The target is an AAA family ATPase from Gammaproteobacteria, and the binder is a nanobody.

Target sequence: MKTAFLTVLFNDVWYMMDSEMACKRRYTDLTMIIRPDFRELPLYDFILEFKYLKLTEVKLSGAEVKKLSLKKLKALEPVKEKLAEAKQQLLDYQTCLEEECHEVLKLQLISVVAVGFDRVVWQKVLKQ

Starting nanobody, numbered straight through from its first residue: QVQLQESGGGLEQAGDSLRLSCAASGLTDGFLVDGWFRQAPGKEREFVAYIFADDGSTYYTNSVKGRFTISRDNAKNTVYLQMNSLKPEDTAVYYCARFVIYFSPRGARPELYWGQGTQVTVSS

A model of the two together, with the target as the first chain:
Amino acid sequence: MKTAFLTVLFNDVWYMMDSEMACKRRYTDLTMIIRPDFRELPLYDFILEFKYLKLTEVKLSGAEVKKLSLKKLKALEPVKEKLAEAKQQLLDYQTCLEEECHEVLKLQLISVVAVGFDRVVWQKVLKQ
Amino acid sequence: QVQLQESGGGLEQAGDSLRLSCAASGLTDGFLVDGWFRQAPGKEREFVAYIFADDGSTYYTNSVKGRFTISRDNAKNTVYLQMNSLKPEDTAVYYCARFVIYFSPRGARPELYWGQGTQVTVSS
Repeated sequence: MKTAFLTVLFNDVWYMMDSEMACKRRYTDLTMIIRPDFRELPLYDFILEFKYLKLTEVKLSGAEVKKLSLKKLKALEPVKEKLAEAKQQLLDYQTCLEEECHEVLKLQLISVVAVGFDRVVWQKVLKQ
Repeated sequence: QVQLQESGGGLEQAGDSLRLSCAASGLTDGFLVDGWFRQAPGKEREFVAYIFADDGSTYYTNSVKGRFTISRDNAKNTVYLQMNSLKPEDTAVYYCARFVIYFSPRGARPELYWGQGTQVTVSS
């Protein structure tokens, strides 16, 4: 659980970062929004959803998970399921933001799945 | 820490071609977007092109679409900008940029890295 993990230094950078940002009772784990005074730049806003899998849920040891390539990790069925779950939540959140914002946002949605303590996989969510 | 070094700039005539290179060094695990920006004298730095390392998708500003091509060589950790049909308005210092999101089980840390720039001058 990530409750107050943001170390916000970003006054001089292009992004504001916020955790557990709400849109009509929908939540995302991390939102990176380009600062208003930099909006003219064709930079992306980023929305991330995090999922966690215990090693027992993938039925592998920590050593085995550490040896797998990212491609093989993403192919594990529990990981694919979590990536799909995060994808749907991100798409729902995107729809909510576009309705509420009245503003065209360049959004990049990223699903993130942690496997145990040592491996993290991520996947860009493509619109359909 | 990522360090970026541009090369390939120079003086060209309108209609000519030029290829810029950006060699990256340092750790690069994470969500990676490489890009090119340019800054003409007296103007703000403007976006030229992006490429996503994960799937190779690309985006271009309108004024260069169809003339410029961004590409990435993963084995060399190098990003290229092929500039064809150069125009005097393309004259600028071109900067390579790398945007990285480093993921951990507890969150994400975005970083933005810049090269030092390479001059491109296009004469009519």

No binding was measured for anything below; the structures and the effects are all computed.

The first mutant carried D54->L in CDR2. In the template, D54 lay against the target's W122 and formed a salt bridge with its K124. After D54->L, the binder is predicted to bind much more loosely. The model could not settle on a reliable pose, so there are no new contacts to read. The probable reason is charge: leucine is greasy and neutral, and cannot pair with a lysine. The template stayed as it was.

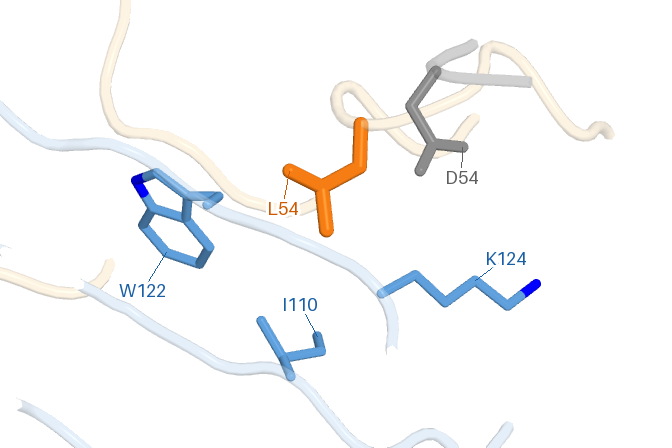
Replacement D54->L, with the old side chain in gray, the new one in orange and target residues I110, W122 and K124 in blue. Throughout, dashed lines are the polar contacts of just the one model drawn; a bond that most other predictions lack is treated as absent in the text.

The next mutant combined Y50->F in CDR2 with F103->L in CDR3. Y50 sat on the target's P42, while F103 packed on L48, I110, V112 and W122. In silico, the affinity of the Y50->F, F103->L variant was about on par with the template. The binder's new F50 kept P42 and added the target's W14 and L43, whereas L103 held only V112 and W122. The pose also shifted: the binder's F99 gained W14 but lost F46, and Y59 let go of Y44. Gains and losses may have offset each other, but the pair can't be split. Neither replacement was kept.

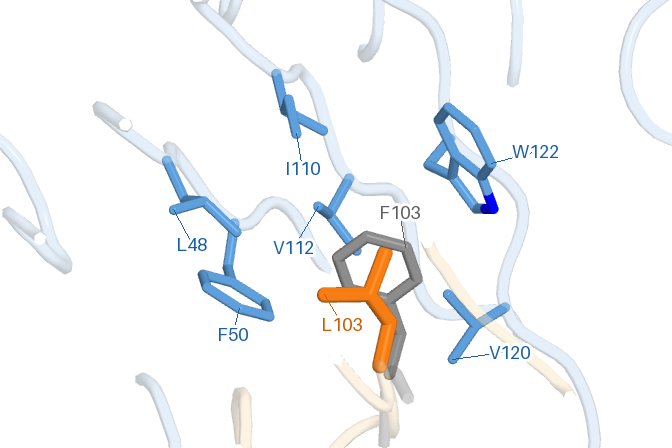
Replacement F103->L, with target residues L48, F50, I110, V112, V120 and W122.

Then came F31->P in CDR1 together with Y50->L in CDR2. F31 packed against the target's F46, I110, W122 and K124, and Y50 against P42. Variant F31->P, Y50->L, scored against the target: a predicted loss in affinity. No trustworthy pose came out. Both replacements remove an aromatic ring, which plausibly costs packing, though the mutant doesn't show which one mattered more. The template was unchanged.

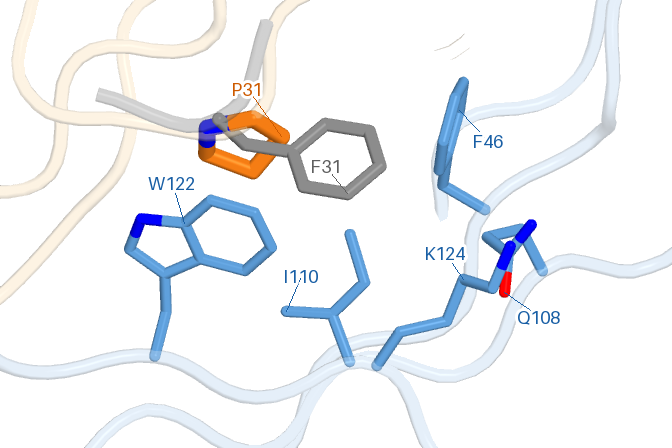
Replacement F31->P, with target residues F46, Q108, I110, W122 and K124.

Another CDR2 pair was Y50->K with D55->A. Y50 again covered P42, and D55 made a salt bridge with the target's K124. Introduced into this binder, Y50->K plus D55->A is a predicted setback for binding. The interface could not be modelled with confidence. Together the two replacements add a positive charge and remove a negative one, a poor trade if the lysine nearby matters, but their shares can't be separated. The template carried on unaltered.

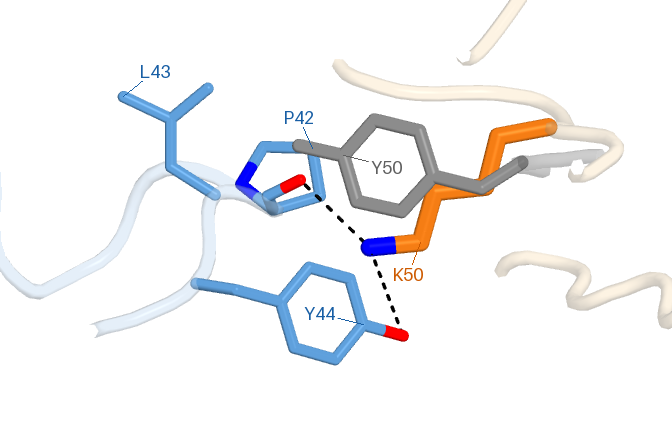
Replacement Y50->K, with target residues P42, L43 and Y44.

F52->Y and D54->S, both in CDR2, were tried together. F52 packed on the target's Y44 and Q108; D54 had its contact with W122 and its salt bridge to K124. Predicted binding of the target by this binder after F52->Y and D54->S remained comparable. The Y52 side chain made a hydrogen bond to the backbone of P42 and stayed on Y44, while S54 was left with only a faint contact to K124. The binder's F99 swapped F46 for W14. The new hydrogen bond may have made up for the missing salt bridge, but that is a guess. Neither replacement went forward.

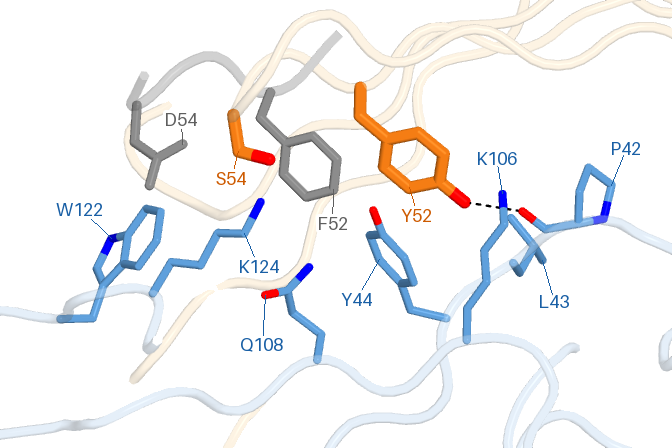
Replacements F52->Y and D54->S, with target residues P42, L43, Y44, K106, Q108, W122 and K124.

The following mutant had D54->M in CDR2 and L112->I in CDR3. D54 held W122 and K124 as before, and L112 rested on the target's W14. With D54->M and L112->I, binding is predicted to weaken greatly. Again there was no dependable pose. Methionine, like leucine, can't offer K124 a negative charge, which could explain the drop, but L112->I came along and its own effect stays unknown here. The template held.

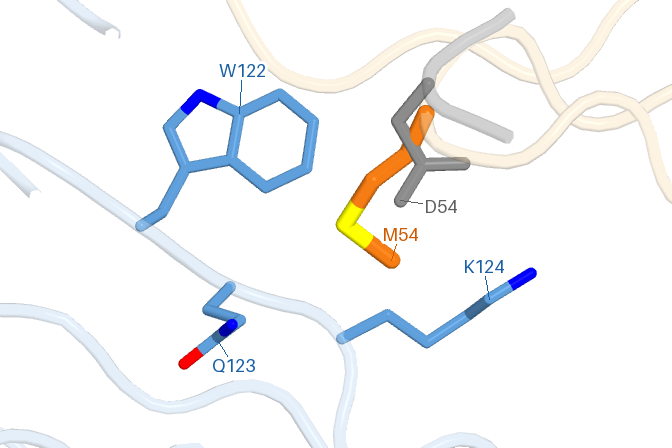
Replacement D54->M laid onto the earlier design's pose, with target residues W122, Q123 and K124.

Next, Y59->F in CDR2 was paired with A108->E in CDR3. Y59 packed on the target's Y44. A108 had only light contact with M17, L30, L48 and F50. After Y59->F and A108->E, the binder is predicted to bind far more loosely. The model gave no interface worth reading. A charged glutamate facing those greasy residues looks like a bad match, though the mutant doesn't isolate it from Y59->F. Both were dropped.

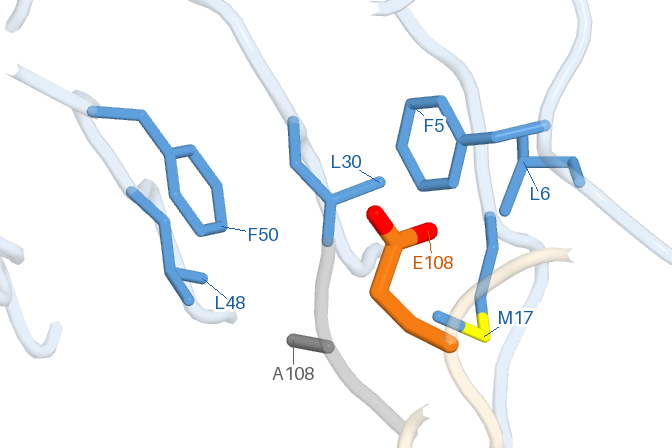
Replacement A108->E laid onto the earlier design's pose, with target residues F5, L6, M17, L30, L48 and F50.

F52->V in CDR2 was then combined with F103->V in CDR3. F52 touched the target's Y44 and Q108, and F103 packed on L48, I110, V112 and W122. In silico, the F52->V, F103->V variant's affinity declined sharply relative to the template. The predicted complex was too uncertain to interpret. Two large rings became two small side chains, so lost packing is the likely cause, without saying at which position. The template remained.

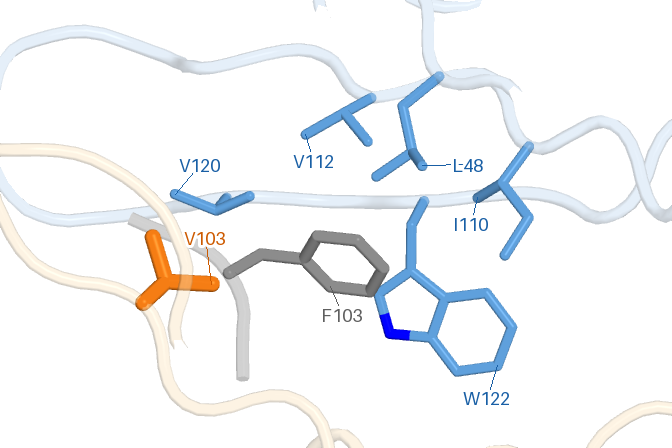
Replacement F103->V laid onto the earlier design's pose, with target residues L48, I110, V112, V120 and W122.

The next mutant joined G30->S in CDR1 to L112->N in CDR3. G30 only grazed the target's W122, and L112 lay on W14. Variant G30->S, L112->N, scored against the target: a predicted loss in affinity. No firm pose was found. Asparagine is polar and would suit an aromatic partner less well than leucine, but this pair alone can't pin the loss on it. Nothing was carried forward.

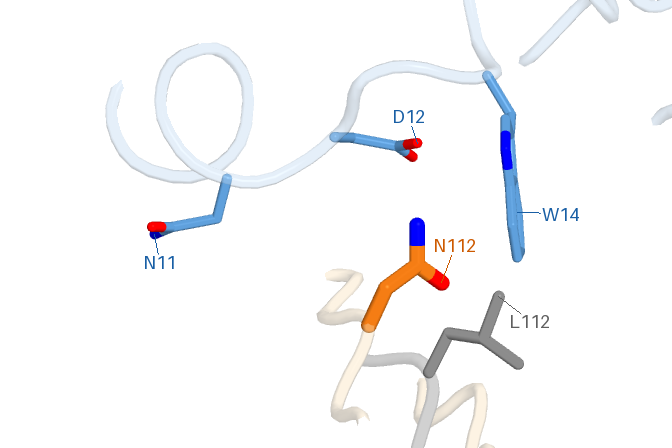
Replacement L112->N, with target residues N11, D12 and W14.

G30->S came back, this time with V33->I, also in CDR1. G30 just brushed the target's W122, and V33 had no steady contact with the target. Introduced into this binder, G30->S plus V33->I is a predicted improvement for binding. S30 touched W122 as lightly as glycine had, but I33 now packed on the target's Y44, and the binder's D29 picked up a salt bridge with R119. The larger greasy side chain at 33 is a plausible contributor, though the pair was never split. Both replacements joined the template.

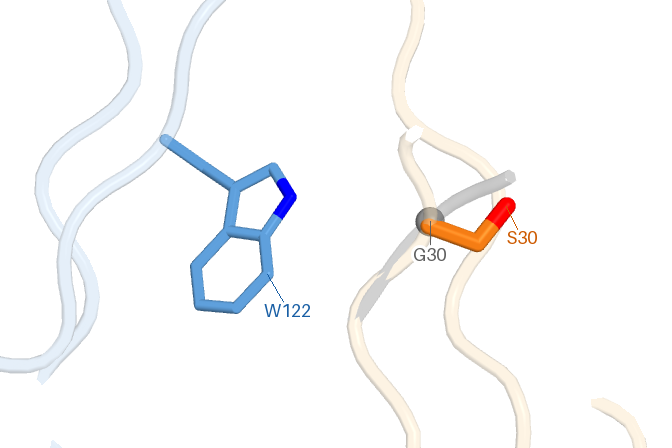
Replacement G30->S, with target residue W122.

F52->E was tested alone in CDR2. In the updated template, F52 packed on the target's Y44 and K124. Predicted binding of the target by this binder after F52->E improved. E52 stayed against Y44, added a hydrogen bond to it, and formed a salt bridge with K124. Opposite charges are the simplest explanation. E52 became part of the template.

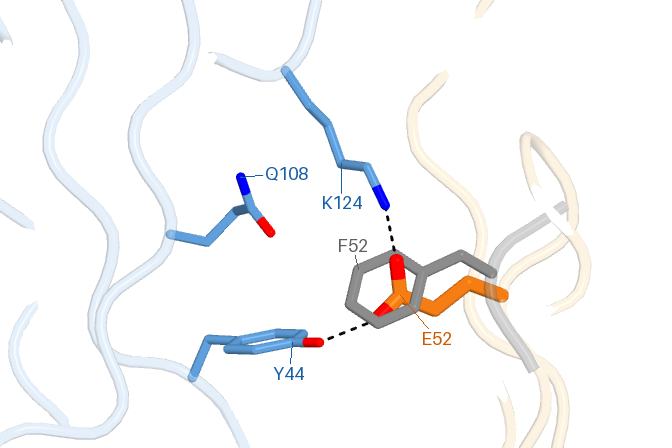
Replacement F52->E, with target residues Y44, Q108 and K124.

Two CDR3 replacements followed: F103->Y and E111->D. F103 packed against the target's L48, I110, V112 and W122, while E111 packed on N11 and hydrogen bonded to it. With F103->Y and E111->D, binding is predicted to weaken badly. The pose was unreliable. Tyrosine brings a polar hydroxyl into a greasy patch, and aspartate is a shorter acid than glutamate; either could hurt, and the mutant doesn't say which. The template was kept.

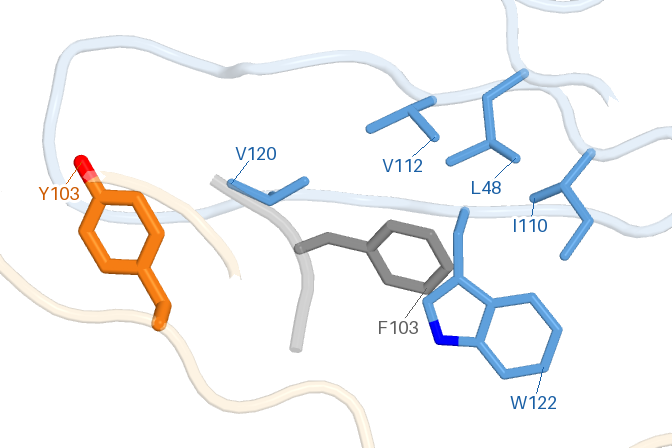
Replacement F103->Y laid onto the earlier design's pose, with target residues L48, I110, V112, V120 and W122.

L112->N then appeared by itself. L112 packed on the target's W14. After L112->N, the binder is predicted to bind more loosely. N112 still reached W14, and the binder's W114 joined it there, so the contacts alone don't explain the loss. Asparagine's polarity next to an aromatic ring is a reasonable suspect. The leucine stayed.

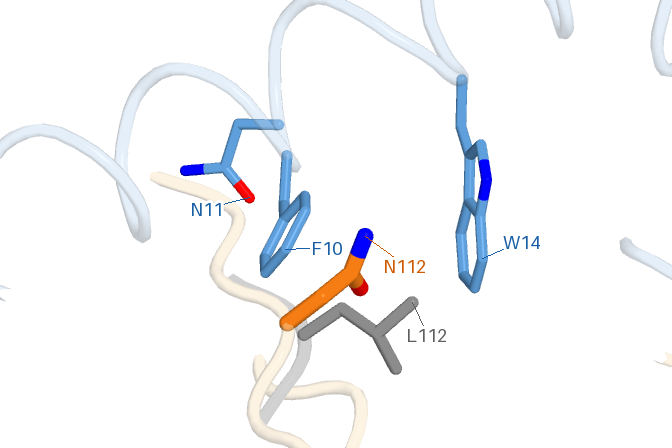
Replacement L112->N, with target residues F10, N11 and W14.

G107->W and E111->Y, both in CDR3, came next. G107 made slight contact with the target's F50, and E111 had its packing and hydrogen bond with N11. In silico, the G107->W, E111->Y variant's affinity declined heavily relative to the template. W107 did pack on the target's M17 and L30, and the binder's L32 gained F46. But Y111 barely met N11, D29 lost both its salt bridge with R119 and its backbone hydrogen bond to W122, and F31 lost F46. The bulky additions may have disturbed the rest of the interface. Neither was kept.

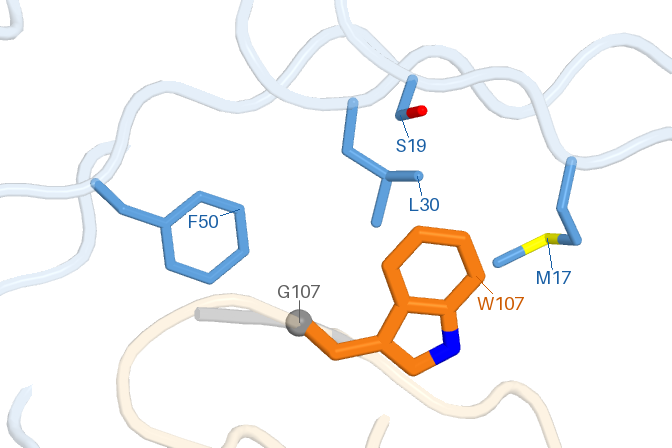
Replacement G107->W, with target residues M17, S19, L30 and F50.

Position 112 was changed alone once more, to L112->D, where leucine had been sitting on the target's W14. Variant L112->D, scored against the target: a predicted loss in affinity. D112 had no lasting contact with the target. A charged side chain is probably a poor substitute for a greasy one beside tryptophan. The template did not change.

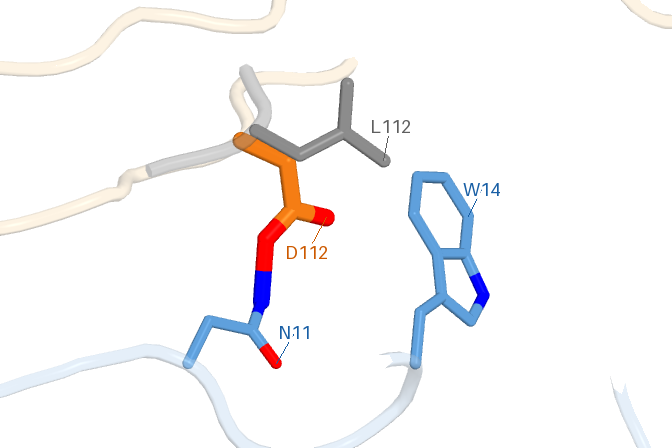
Replacement L112->D, with target residues N11 and W14.

F31->Y in CDR1 was paired with L112->I in CDR3. F31 packed on the target's F46, I110, W122 and K124, and L112 on W14. Introduced into this binder, F31->Y plus L112->I is a predicted improvement for binding. Y31 and I112 kept every one of those contacts, and the binder's W114 also settled on W14. Both replacements preserve the character of the old side chain, aromatic at 31 and greasy at 112, but which one helped is unresolved. Both entered the template.

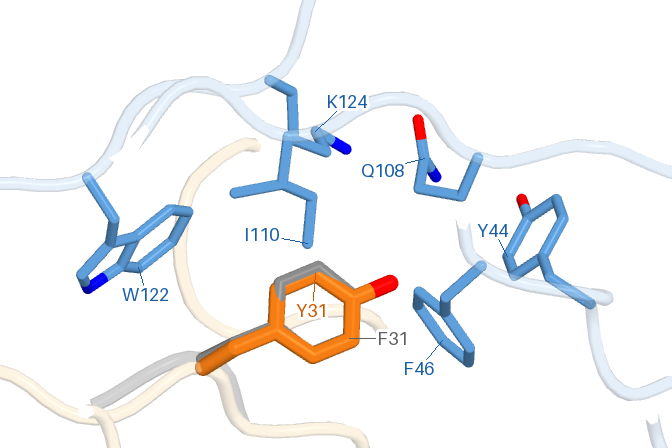
Replacement F31->Y, with target residues Y44, F46, Q108, I110, W122 and K124.

F99->R in CDR3 was another single replacement. F99 packed on the target's Y15 and F46. Predicted binding of the target by this binder after F99->R deteriorated severely. No reliable pose emerged. Swapping an aromatic ring for a positive charge next to aromatic residues probably forfeits the packing. F99 stayed.

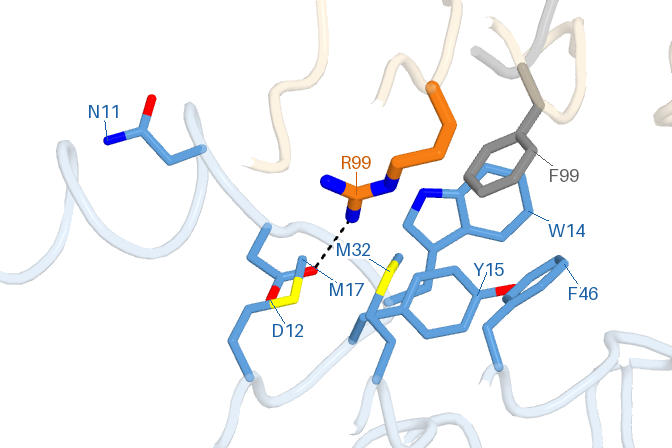
Replacement F99->R, with target residues N11, D12, W14, Y15, M17, M32 and F46.

So the best design overall is the starting nanobody with G30->S, V33->I, F52->E, F31->Y and L112->I, predicted to bind far better than the original.

Final nanobody: QVQLQESGGGLEQAGDSLRLSCAASGLTDSYLIDGWFRQAPGKEREFVAYIEADDGSTYYTNSVKGRFTISRDNAKNTVYLQMNSLKPEDTAVYYCARFVIYFSPRGARPEIYWGQGTQVTVSS

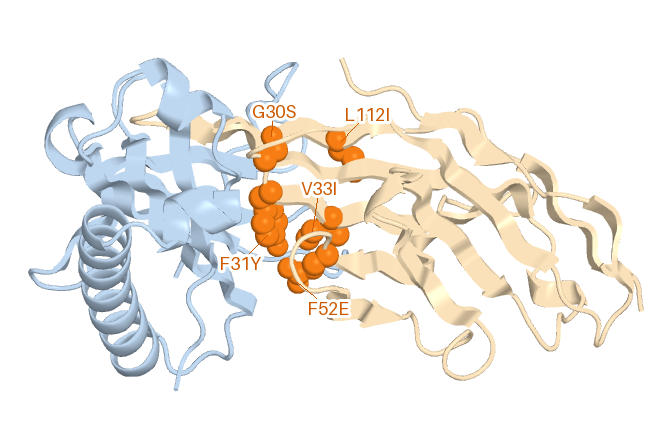
The whole final complex, with the target in pale blue, the binder in pale orange and the side chains that differ from the start as orange spheres.

What does this target want? First, the predictions favor acids around its basic residues. In the final model, E52, D54 and D55 all pair with K124, and D29 pairs with R119. E52 has the cleanest support, having been tested alone. At 54, avoid a greasy replacement: leucine alone was costly. Serine came out even, but only alongside F52->Y, so the acid there may not be indispensable.

Second, they favor large greasy or aromatic side chains over the patch formed by F46, L48, I110, V112 and W122. Keep F99, and avoid a positive charge there. Phenylalanine is the safest choice at 103: leucine broke even with a partner change, while valine and tyrosine came with large losses, also in pairs. An aromatic at 31 fits, with tyrosine in the final design.

Third, W14 wants a greasy neighbor at 112. Isoleucine is in the best design, while asparagine and aspartate each lost ground on their own. Around P42 and Y44, an aromatic at 50 and isoleucine at 33 look sensible, though both rest on paired replacements. Finally, be wary of adding charge at 108, bulk at 107 or changes to E111; those warnings come from combinations too, so treat them as cautions, not rules.